# A nanobody against a DUF6883 domain

A lysine projects from a helix of the target, and side chains from both the loops and the framework of a nanobody gather around it. The target is a DUF6883 domain-containing protein from Lactiplantibacillus sp. 231-9, and the binder is a 117-residue VHH. All structures and binding outcomes here are predicted from computer models of the pair, and none is measured.

Target sequence: MSEFIDKKHMPDFDKIQEMKYNRTKDWCNLHLDYLRQNRLKNHPELALPNLDNLDLPIAKFTKYLFNSISKKGWSKGSLIVSKLGINADNYQKLQNIIMDSASKYPAIAKGSNKQGKLYQQNIIVYDKDNRATNMLVGWIDDHGSTRMTTAYIEEARDGH

Starting binder: QVQLVESGGGLVQSGDSLRLSCTASGRIFSSYDMGWYRQAPGKRRELVADINSDGGTYYADSVKGRFTISRDNTKDTVYLQMNSLKPEDTAVYYCNALNIDADVEYWGKGTQVTVSS

Predicted starting complex, target first:
């Protein structure tokens, strides 16, 4: 960049750097959204099992994620409240987002437990400021029914 | 296989009390979060009260101060004491058992509570 600029006459550098960081983070999540959906198109074997038999148990939302007495659940749910504005009174909004996303993103196998095979799915949701935000959704394939085990906001890791 | 059986429902007058019980037909697990949900006709099922494995309790605002949840792990039973009942409490009440770590959940078949004016 050839332009000769005196930095003392520029706008607030700290504010500019914060704006660049926020834009870069939003760009990364939007780019990951495209890459993930394209990956599923090219690798249909990565589809979440049993897409026609999904279960999003109300107890996972009402007793776990959005219940302050659940230590593990509330640590996840409180961030969902603050970023997405979704809570115990309107958790159906999150159910709809997760249901609509289930067929669009790859599901990565994470082993098994006594009840079935475990999967993780990274999806893109939009926060209160309409910024792309990564959410990790946990699933279990329990004998032909796939049910949600958890959901939380987590920074995406780079992948192809 | 575990089955949850609710009992103690019935028809009562406004201001009356009822005590619901939910007993596991098999071994109840002390690691389970036990709770009561209710569903009135045309409405969605809602959480009324919950008692987690650590003994922490939760109550919906509409029942706080009137309802008390408790558990007796030696009897594999959870209770809901419902005092000062109102017509708005009329619903089918369902017992729920949830173990987050094992990803296991059970529902009872429900017991009807009807509160007349």
């Amino acid at each position: 960049m050839s332009e000769f600029i005196d930095k003392k006459h520029m706008p607030d550098f700290d504010k500019i750097q914060e704006m660049k960081y926020n834009r870069t983070k939003d760009w990364c999540n939007l780019h990951l959204d495209y890459l993930r959906q394209n990956r599923l198109k090219n690798h249909p074997e990565l589809a979440l099992p049993n897409l026609d038999n999904l279960d999003l148990p109300i107890a996972k939302f009402t007793k776990y994620l959005f219940n302050s007495i659940s230590k593990k659940g509330w640590s996840k749910g409180s961030l969902i409240v603050s970023k997405l504005g979704i809570n115990a009174d309107n958790y159906q909004k999150l159910q709809n987002i997760i249901m609509d996303s289930a067929s669009k993103y790859p599901a990565i196998a994470k082993g098994s437990n006594k009840q079935g095979k475990l999967y993780q799915q990274n999806i893109i949701v939009y926060d209160k400021d309409n910024r792309a935000t990564n959410m990790l959704v946990g699933w279990i394939d329990d004998h032909g029914s796939t049910r949600m085990t958890t959901a939380y906001i987590e920074e995406a890791r780079d992948g192809h | 296989q575990v089955q949850l059986v609710e009992s103690g429902g019935g028809l009562v007058q406004s201001g009356d009390s009822l005590r619901l019980s939910c007993t596991a037909s098999g071994r109840i697990f002390s690691s389970y979060d036990m709770g009561w949900y209710r569903q009135a006709p045309g409405k969605r099922r809602e959480l009324v009260a919950d008692i987690n494995s650590d003994g922490g309790t939760y109550y919906a605002d509409s029942v706080k101060g009137r309802f008390t949840i408790s558990r007796d792990n030696t009897k594999d039973t959870v209770y809901l004491q419902m005092n000062s009942l109102k017509p708005e409490d009329t619903a089918v009440y369902y017992c729920n058992a949830l173990n987050i770590d094992a990803d296991v959940e059970y529902w009872g078949k429900g017991t009807q509570v009807t509160v007349s004016s």

Residues are numbered sequentially along each chain, without an antibody numbering scheme. The lysine is target K63. Binder D50 forms a salt bridge with it, N96 and the backbone of D33 hydrogen-bond to it, and Y37 and L47 pack against it. To one side, CDR2 meets the target loop carrying N67 and I69, while CDR3 reaches target K60, Y64, K72, Q115 and R147.

Each round changes the binder and is compared with the best design so far, initially the starting sequence.

## The CDR1 and CDR2 side

Round 1. Binder D33, in CDR1, hydrogen-bonds to target K63 through its backbone. True or false: D33L would cost the binder some of its binding.

Prediction: True, and the loss is large. The model finds no reliable placement for the variant, so its contacts are unknown. Leucine keeps the backbone groups, but its greasy, forked side chain may fit poorly near the lysine. D33 stays.

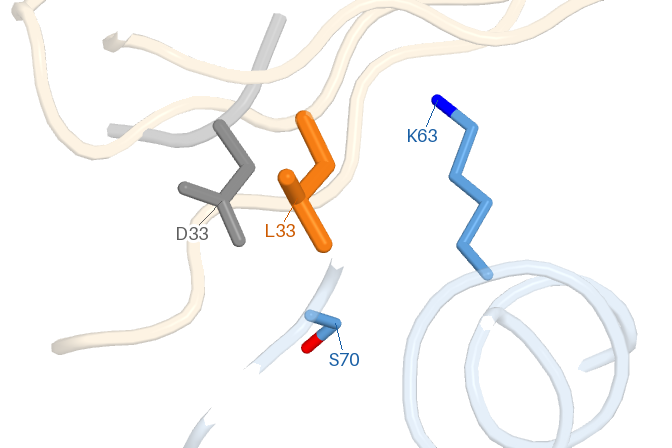
Binder change D33L is shown near target K63 and S70, with the old side chain gray, the new one orange and target residues blue. These views use one predicted model apiece and draw its polar contacts as dashes; the text follows the consensus of the predictions, so the two can differ.

Round 2. The same aspartate, with its backbone bond to target K63, now becomes a small polar threonine. Is D33T worth synthesizing if the goal is tighter binding?

Prediction: No, it probably binds far worse. Again no convincing complex emerges, and the change is dropped. Removing a negative charge near the lysine may be costly in this sequence, though no contact demonstrates it.

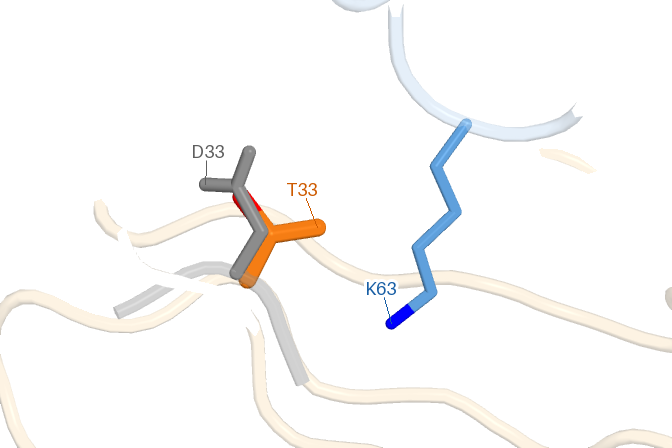
Binder change D33T is shown beside target K63.

Round 3. Binder Y58, in CDR2, packs against target N67 and I69. What consequence does Y58L have for binding?

Prediction: Binding becomes much weaker. The binder's position is uncertain, and Y58 is kept. Leucine covers less surface than a tyrosine ring, and the starting design may depend on that coverage.

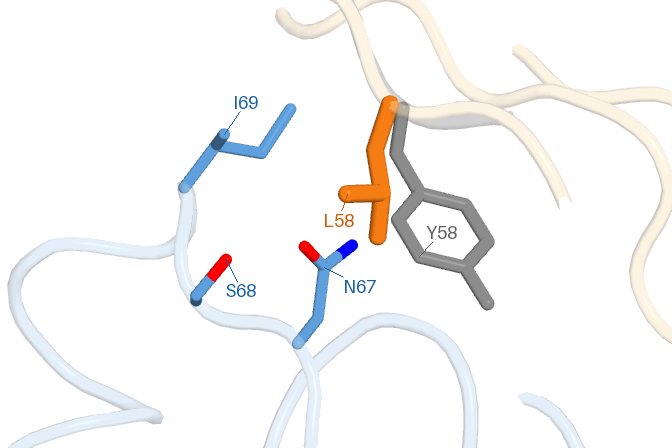
Binder change Y58L is shown with target N67, S68 and I69.

Round 4. Binder D33 bonds to target K63, and Y58 rests on target N67 and I69. If we introduce D33F+Y58L, does binding go down?

Prediction: Yes, it drops steeply. No dependable pose is found, and neither change is kept. Y58L already has this predicted effect alone, so the round says little about phenylalanine except that it offers no rescue.

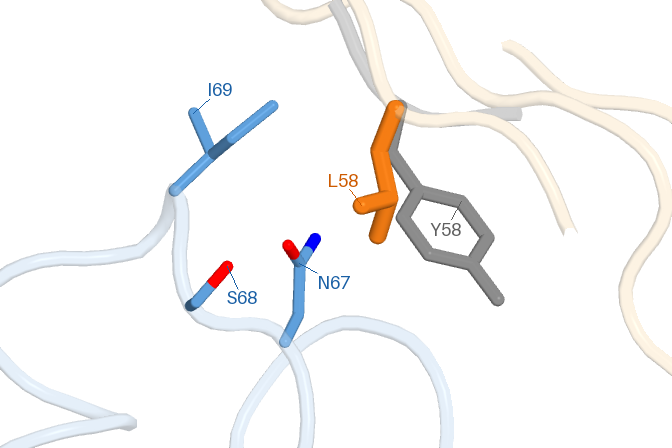
The Y58L change of this pair is shown with target N67, S68 and I69.

Round 5. Binder M34, in CDR1, only grazes target K63. Does M34Y make the association less stable?

Prediction: Yes, it becomes less stable. The model cannot settle on a complex, and the starting design stands. This position usually points into a nanobody's core, so a rigid ring might disturb the support for CDR1.

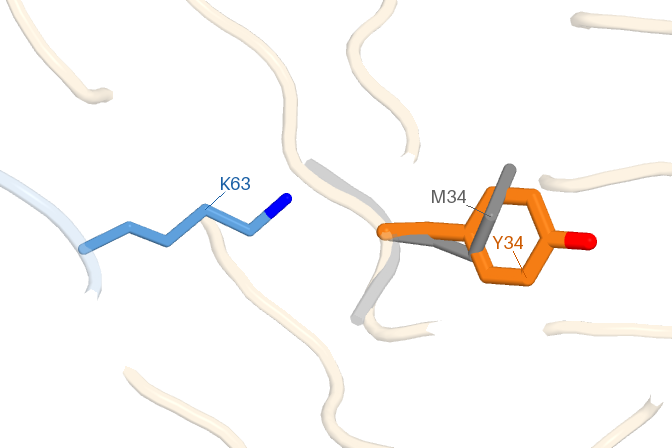
Binder change M34Y is shown near target K63.

## Around the lysine and along CDR3

Round 6. Binder I100, in CDR3, packs against target K60 and Y64. True or false: I100V would cost the binder some of its binding.

Prediction: True, much of it is lost. No trustworthy pose remains, and I100 stays. Valine is just one carbon smaller, which suggests that isoleucine's reach toward the tyrosine ring and the lysine's hydrocarbon stem matters.

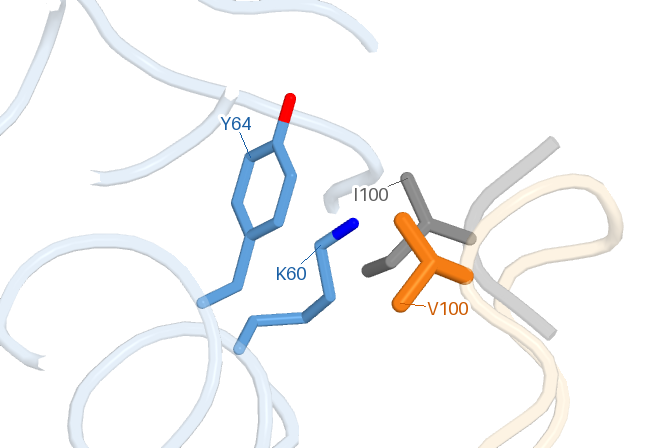
Binder change I100V is shown with target K60 and Y64.

Round 7. Binder D33 has its backbone bond to target K63, while G56 in CDR2 scarcely reaches target I69. Is D33T+G56D worth synthesizing for tighter binding?

Prediction: Yes, it is likely worth it. T33 keeps the backbone bond and also packs on K63, and D56 packs on I69. Binder D50 gains a hydrogen bond to target N67 and contact with I69, and N96 adds a backbone bond to K63, although Y37 loses contact with target A59.

Since D33T alone is predicted to bind far worse, G56D makes the difference when threonine is present. Giving position 56 a side chain may help seat CDR2 against the target loop. G56D is not tried alone, so threonine's own contribution is unknown. Both changes are carried forward.

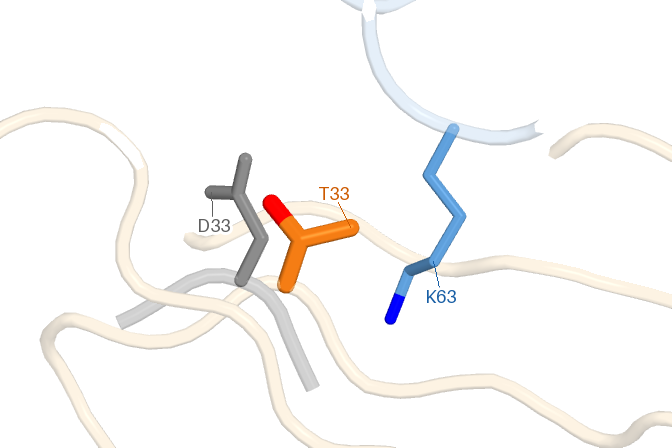
The D33T change of this pair is shown beside target K63.

Round 8. Binder A97, in CDR3, makes only marginal contact with target K63. What consequence does A97G have for binding?

Prediction: Essentially none. Glycine is equally peripheral, but its neighbors shift. Binder I100 leaves target K60 and Y64 for K72, and D103 loses its salt bridge to K60. Meanwhile, the backbone of A102 bonds to K60, and Y37 regains target A59. A more flexible loop may simply be trading one set of contacts for another. A97 is kept.

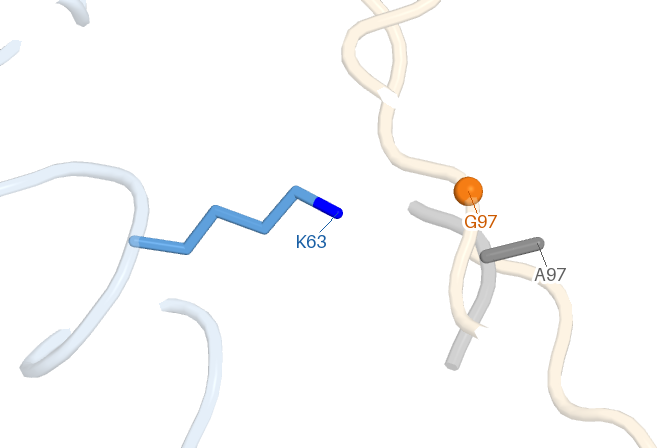
Binder change A97G is shown near target K63.

Round 9. Binder T57 in CDR2 brushes target I69, and E105 in CDR3 brushes target P57 and A59. If we introduce T57S+E105D, does binding go down?

Prediction: Yes, it falls sharply. The variant has no reliable pose and is set aside. Both changes are conservative, and such faint contacts do not explain the result or identify which change is responsible.

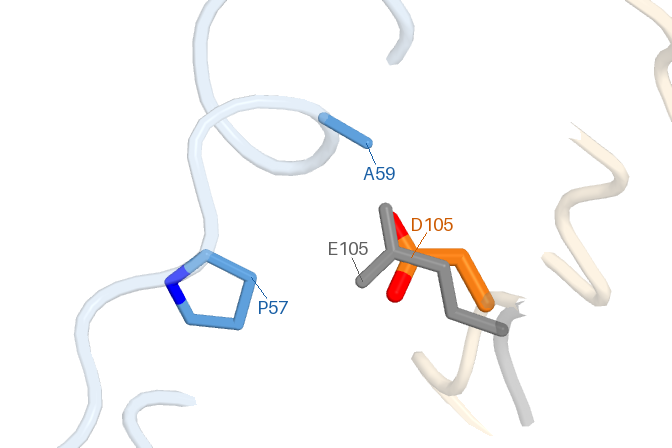
The E105D change is shown near target P57 and A59, with the variant laid onto the earlier design's pose.

Round 10. In the best design so far, binder V104 in CDR3 lies at the edge of contact with target Q115. Does V104L make the association less stable?

Prediction: No, it becomes more stable. L104 packs against Q115, and the backbone of binder A102 gains a hydrogen bond to the same glutamine. The longer side chain probably closes a gap and helps position the loop. V104L joins D33T+G56D.

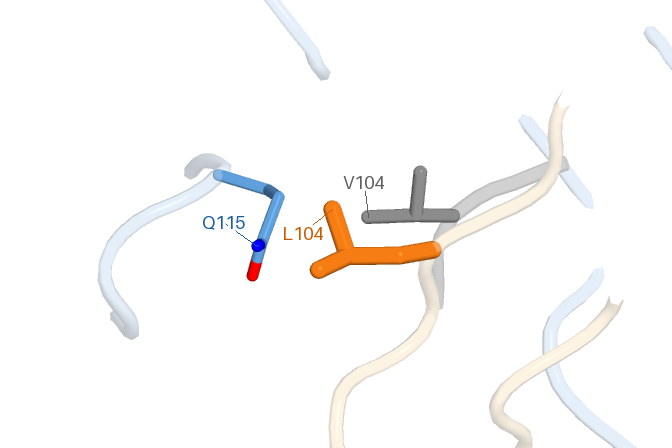
Binder change V104L is shown beside target Q115.

## Across all three binding loops

Round 11. In CDR3, binder L98 packs on target K63, and D101 forms a salt bridge with target K72. True or false: L98T+D101E would cost the binder some of its binding.

Prediction: True, by a wide margin. The model gives no clear arrangement, and both changes are discarded. Threonine offers less nonpolar surface, while glutamate holds the same charge farther out. Either could upset the fit.

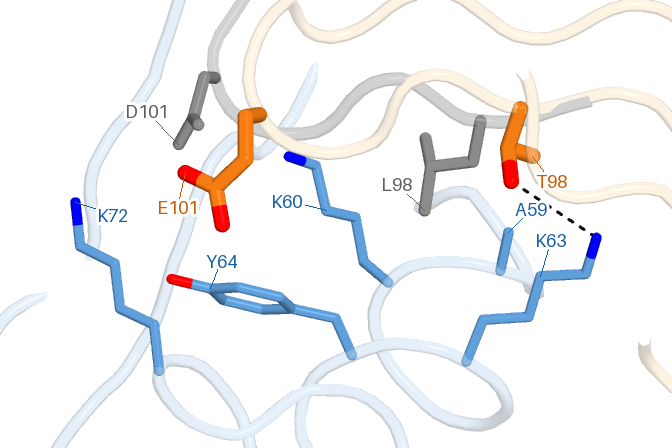
Binder changes L98T+D101E are shown with target A59, K60, K63, Y64 and K72.

Round 12. Binder D56 packs on target I69, and N96 hydrogen-bonds to target K63 through both side chain and backbone. Is D56I+N96F worth synthesizing for tighter binding?

Prediction: No, it probably binds much more weakly. No credible complex is found, so neither change is kept. Phenylalanine cannot replace asparagine's side-chain hydrogen bond and may crowd the lysine, but D56I could also be responsible.

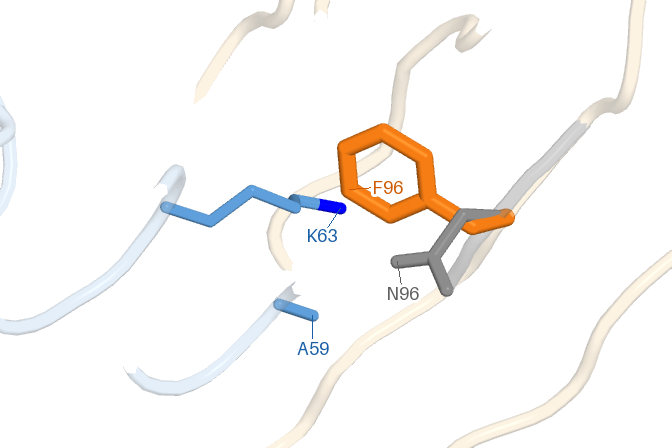
The N96F change is shown near target A59 and K63, with the variant laid onto the earlier design's pose.

Round 13. Binder T33 bonds to and packs on target K63, while Y58 covers target N67 and I69. What consequence does T33L+Y58L have for binding?

Prediction: Binding becomes far weaker. The pose is unresolved, and the pair is dropped. The result echoes round 1, consistent with leucine fitting badly at position 33, though this round cannot separate the two changes.

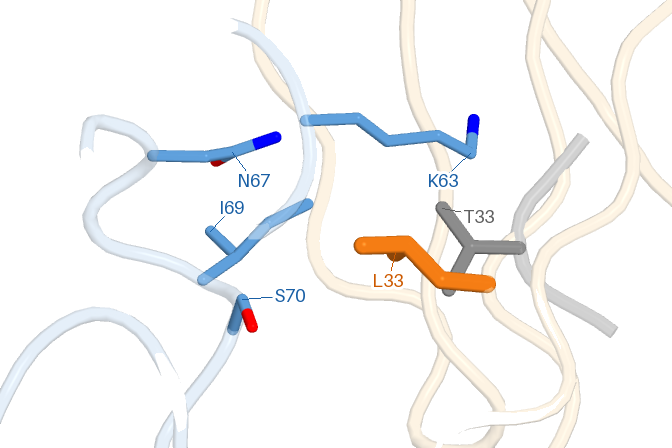
The T33L change of this pair is shown with target K63, N67, I69 and S70.

Round 14. Binder M34 hardly contacts target K63, and Y58 still lies on target N67 and I69. If we introduce M34V+Y58L, does binding go down?

Prediction: No, it goes up. L58 maintains the packing on N67 and I69, V34 remains peripheral, and binder L98 gains contact with target A59. Both changes are carried forward.

Leucine can therefore serve at position 58, despite its earlier predicted losses. Compact valine may adjust the packing beneath the loops, or the changes already adopted may make the ring dispensable. Neither change is tried alone in this background, so the credit belongs to the pair.

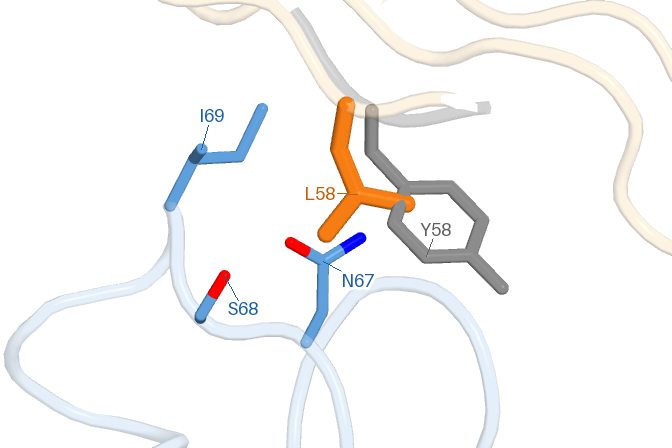
The Y58L change of this pair is shown with target N67, S68 and I69.

Round 15. Binder G35, in CDR1, sits just within reach of target K63, and D103 in CDR3 forms salt bridges with target K60 and R147. Does G35F+D103V make the association less stable?

Prediction: Yes, it becomes far less stable. The binder cannot be placed with confidence, and the pair is rejected. Valine cannot form those salt bridges, and a ring replacing glycine may crowd the space around K63. Their separate effects are unknown.

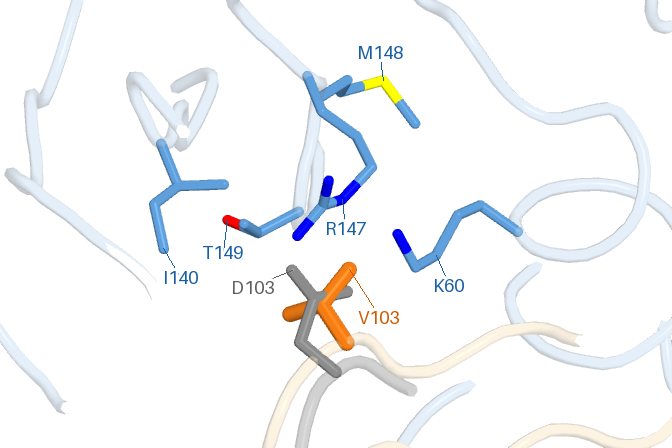
The D103V change is shown with target K60, I140, R147, M148 and T149, with the variant laid onto the earlier design's pose.

## What the target wants from a binder

The best design overall comes from round 14 and carries D33T+M34V+G56D+Y58L+V104L. It is predicted to bind far better than the starting nanobody, with a confidently modelled interface.

Final binder: QVQLVESGGGLVQSGDSLRLSCTASGRIFSSYTVGWYRQAPGKRRELVADINSDGDTLYADSVKGRFTISRDNTKDTVYLQMNSLKPEDTAVYYCNALNIDADLEYWGKGTQVTVSS

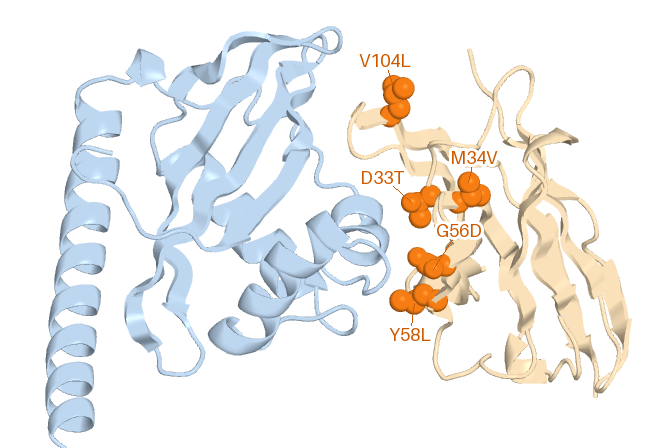
The final complex is shown with the target pale blue, the binder pale orange and side chains that differ from the start as orange spheres.

The predictions favor surrounding target K63 with both polar partners and packing surface. Binder D50 supplies a negative charge, N96 and the backbone of T33 supply hydrogen bonds, and T33, Y37, L47 and L98 pack around it. Framework residues Y37, R45 and W107 also cover target I58, although no round tests them.

At target N67 and I69, the favored design combines hydrogen bonds from binder D50 and N52 with packing from D56 and L58. In CDR3, it keeps aspartates at 101 and 103 facing target K72, K60 and R147. Nonpolar side chains with enough reach are preferred nearby: isoleucine at 100 for target K60 and Y64, and leucine at 104 for target Q115.

The predictions argue against shortening I100, placing leucine at 33 or putting tyrosine at 34. Aromatic rings at 33, 35 and 96 and the loss of charge at 103 are also suspect, though seen only in pairs. Finally, they favor judging changes in context, since D33T and Y58L each weaken predicted binding alone, yet both belong to the best design.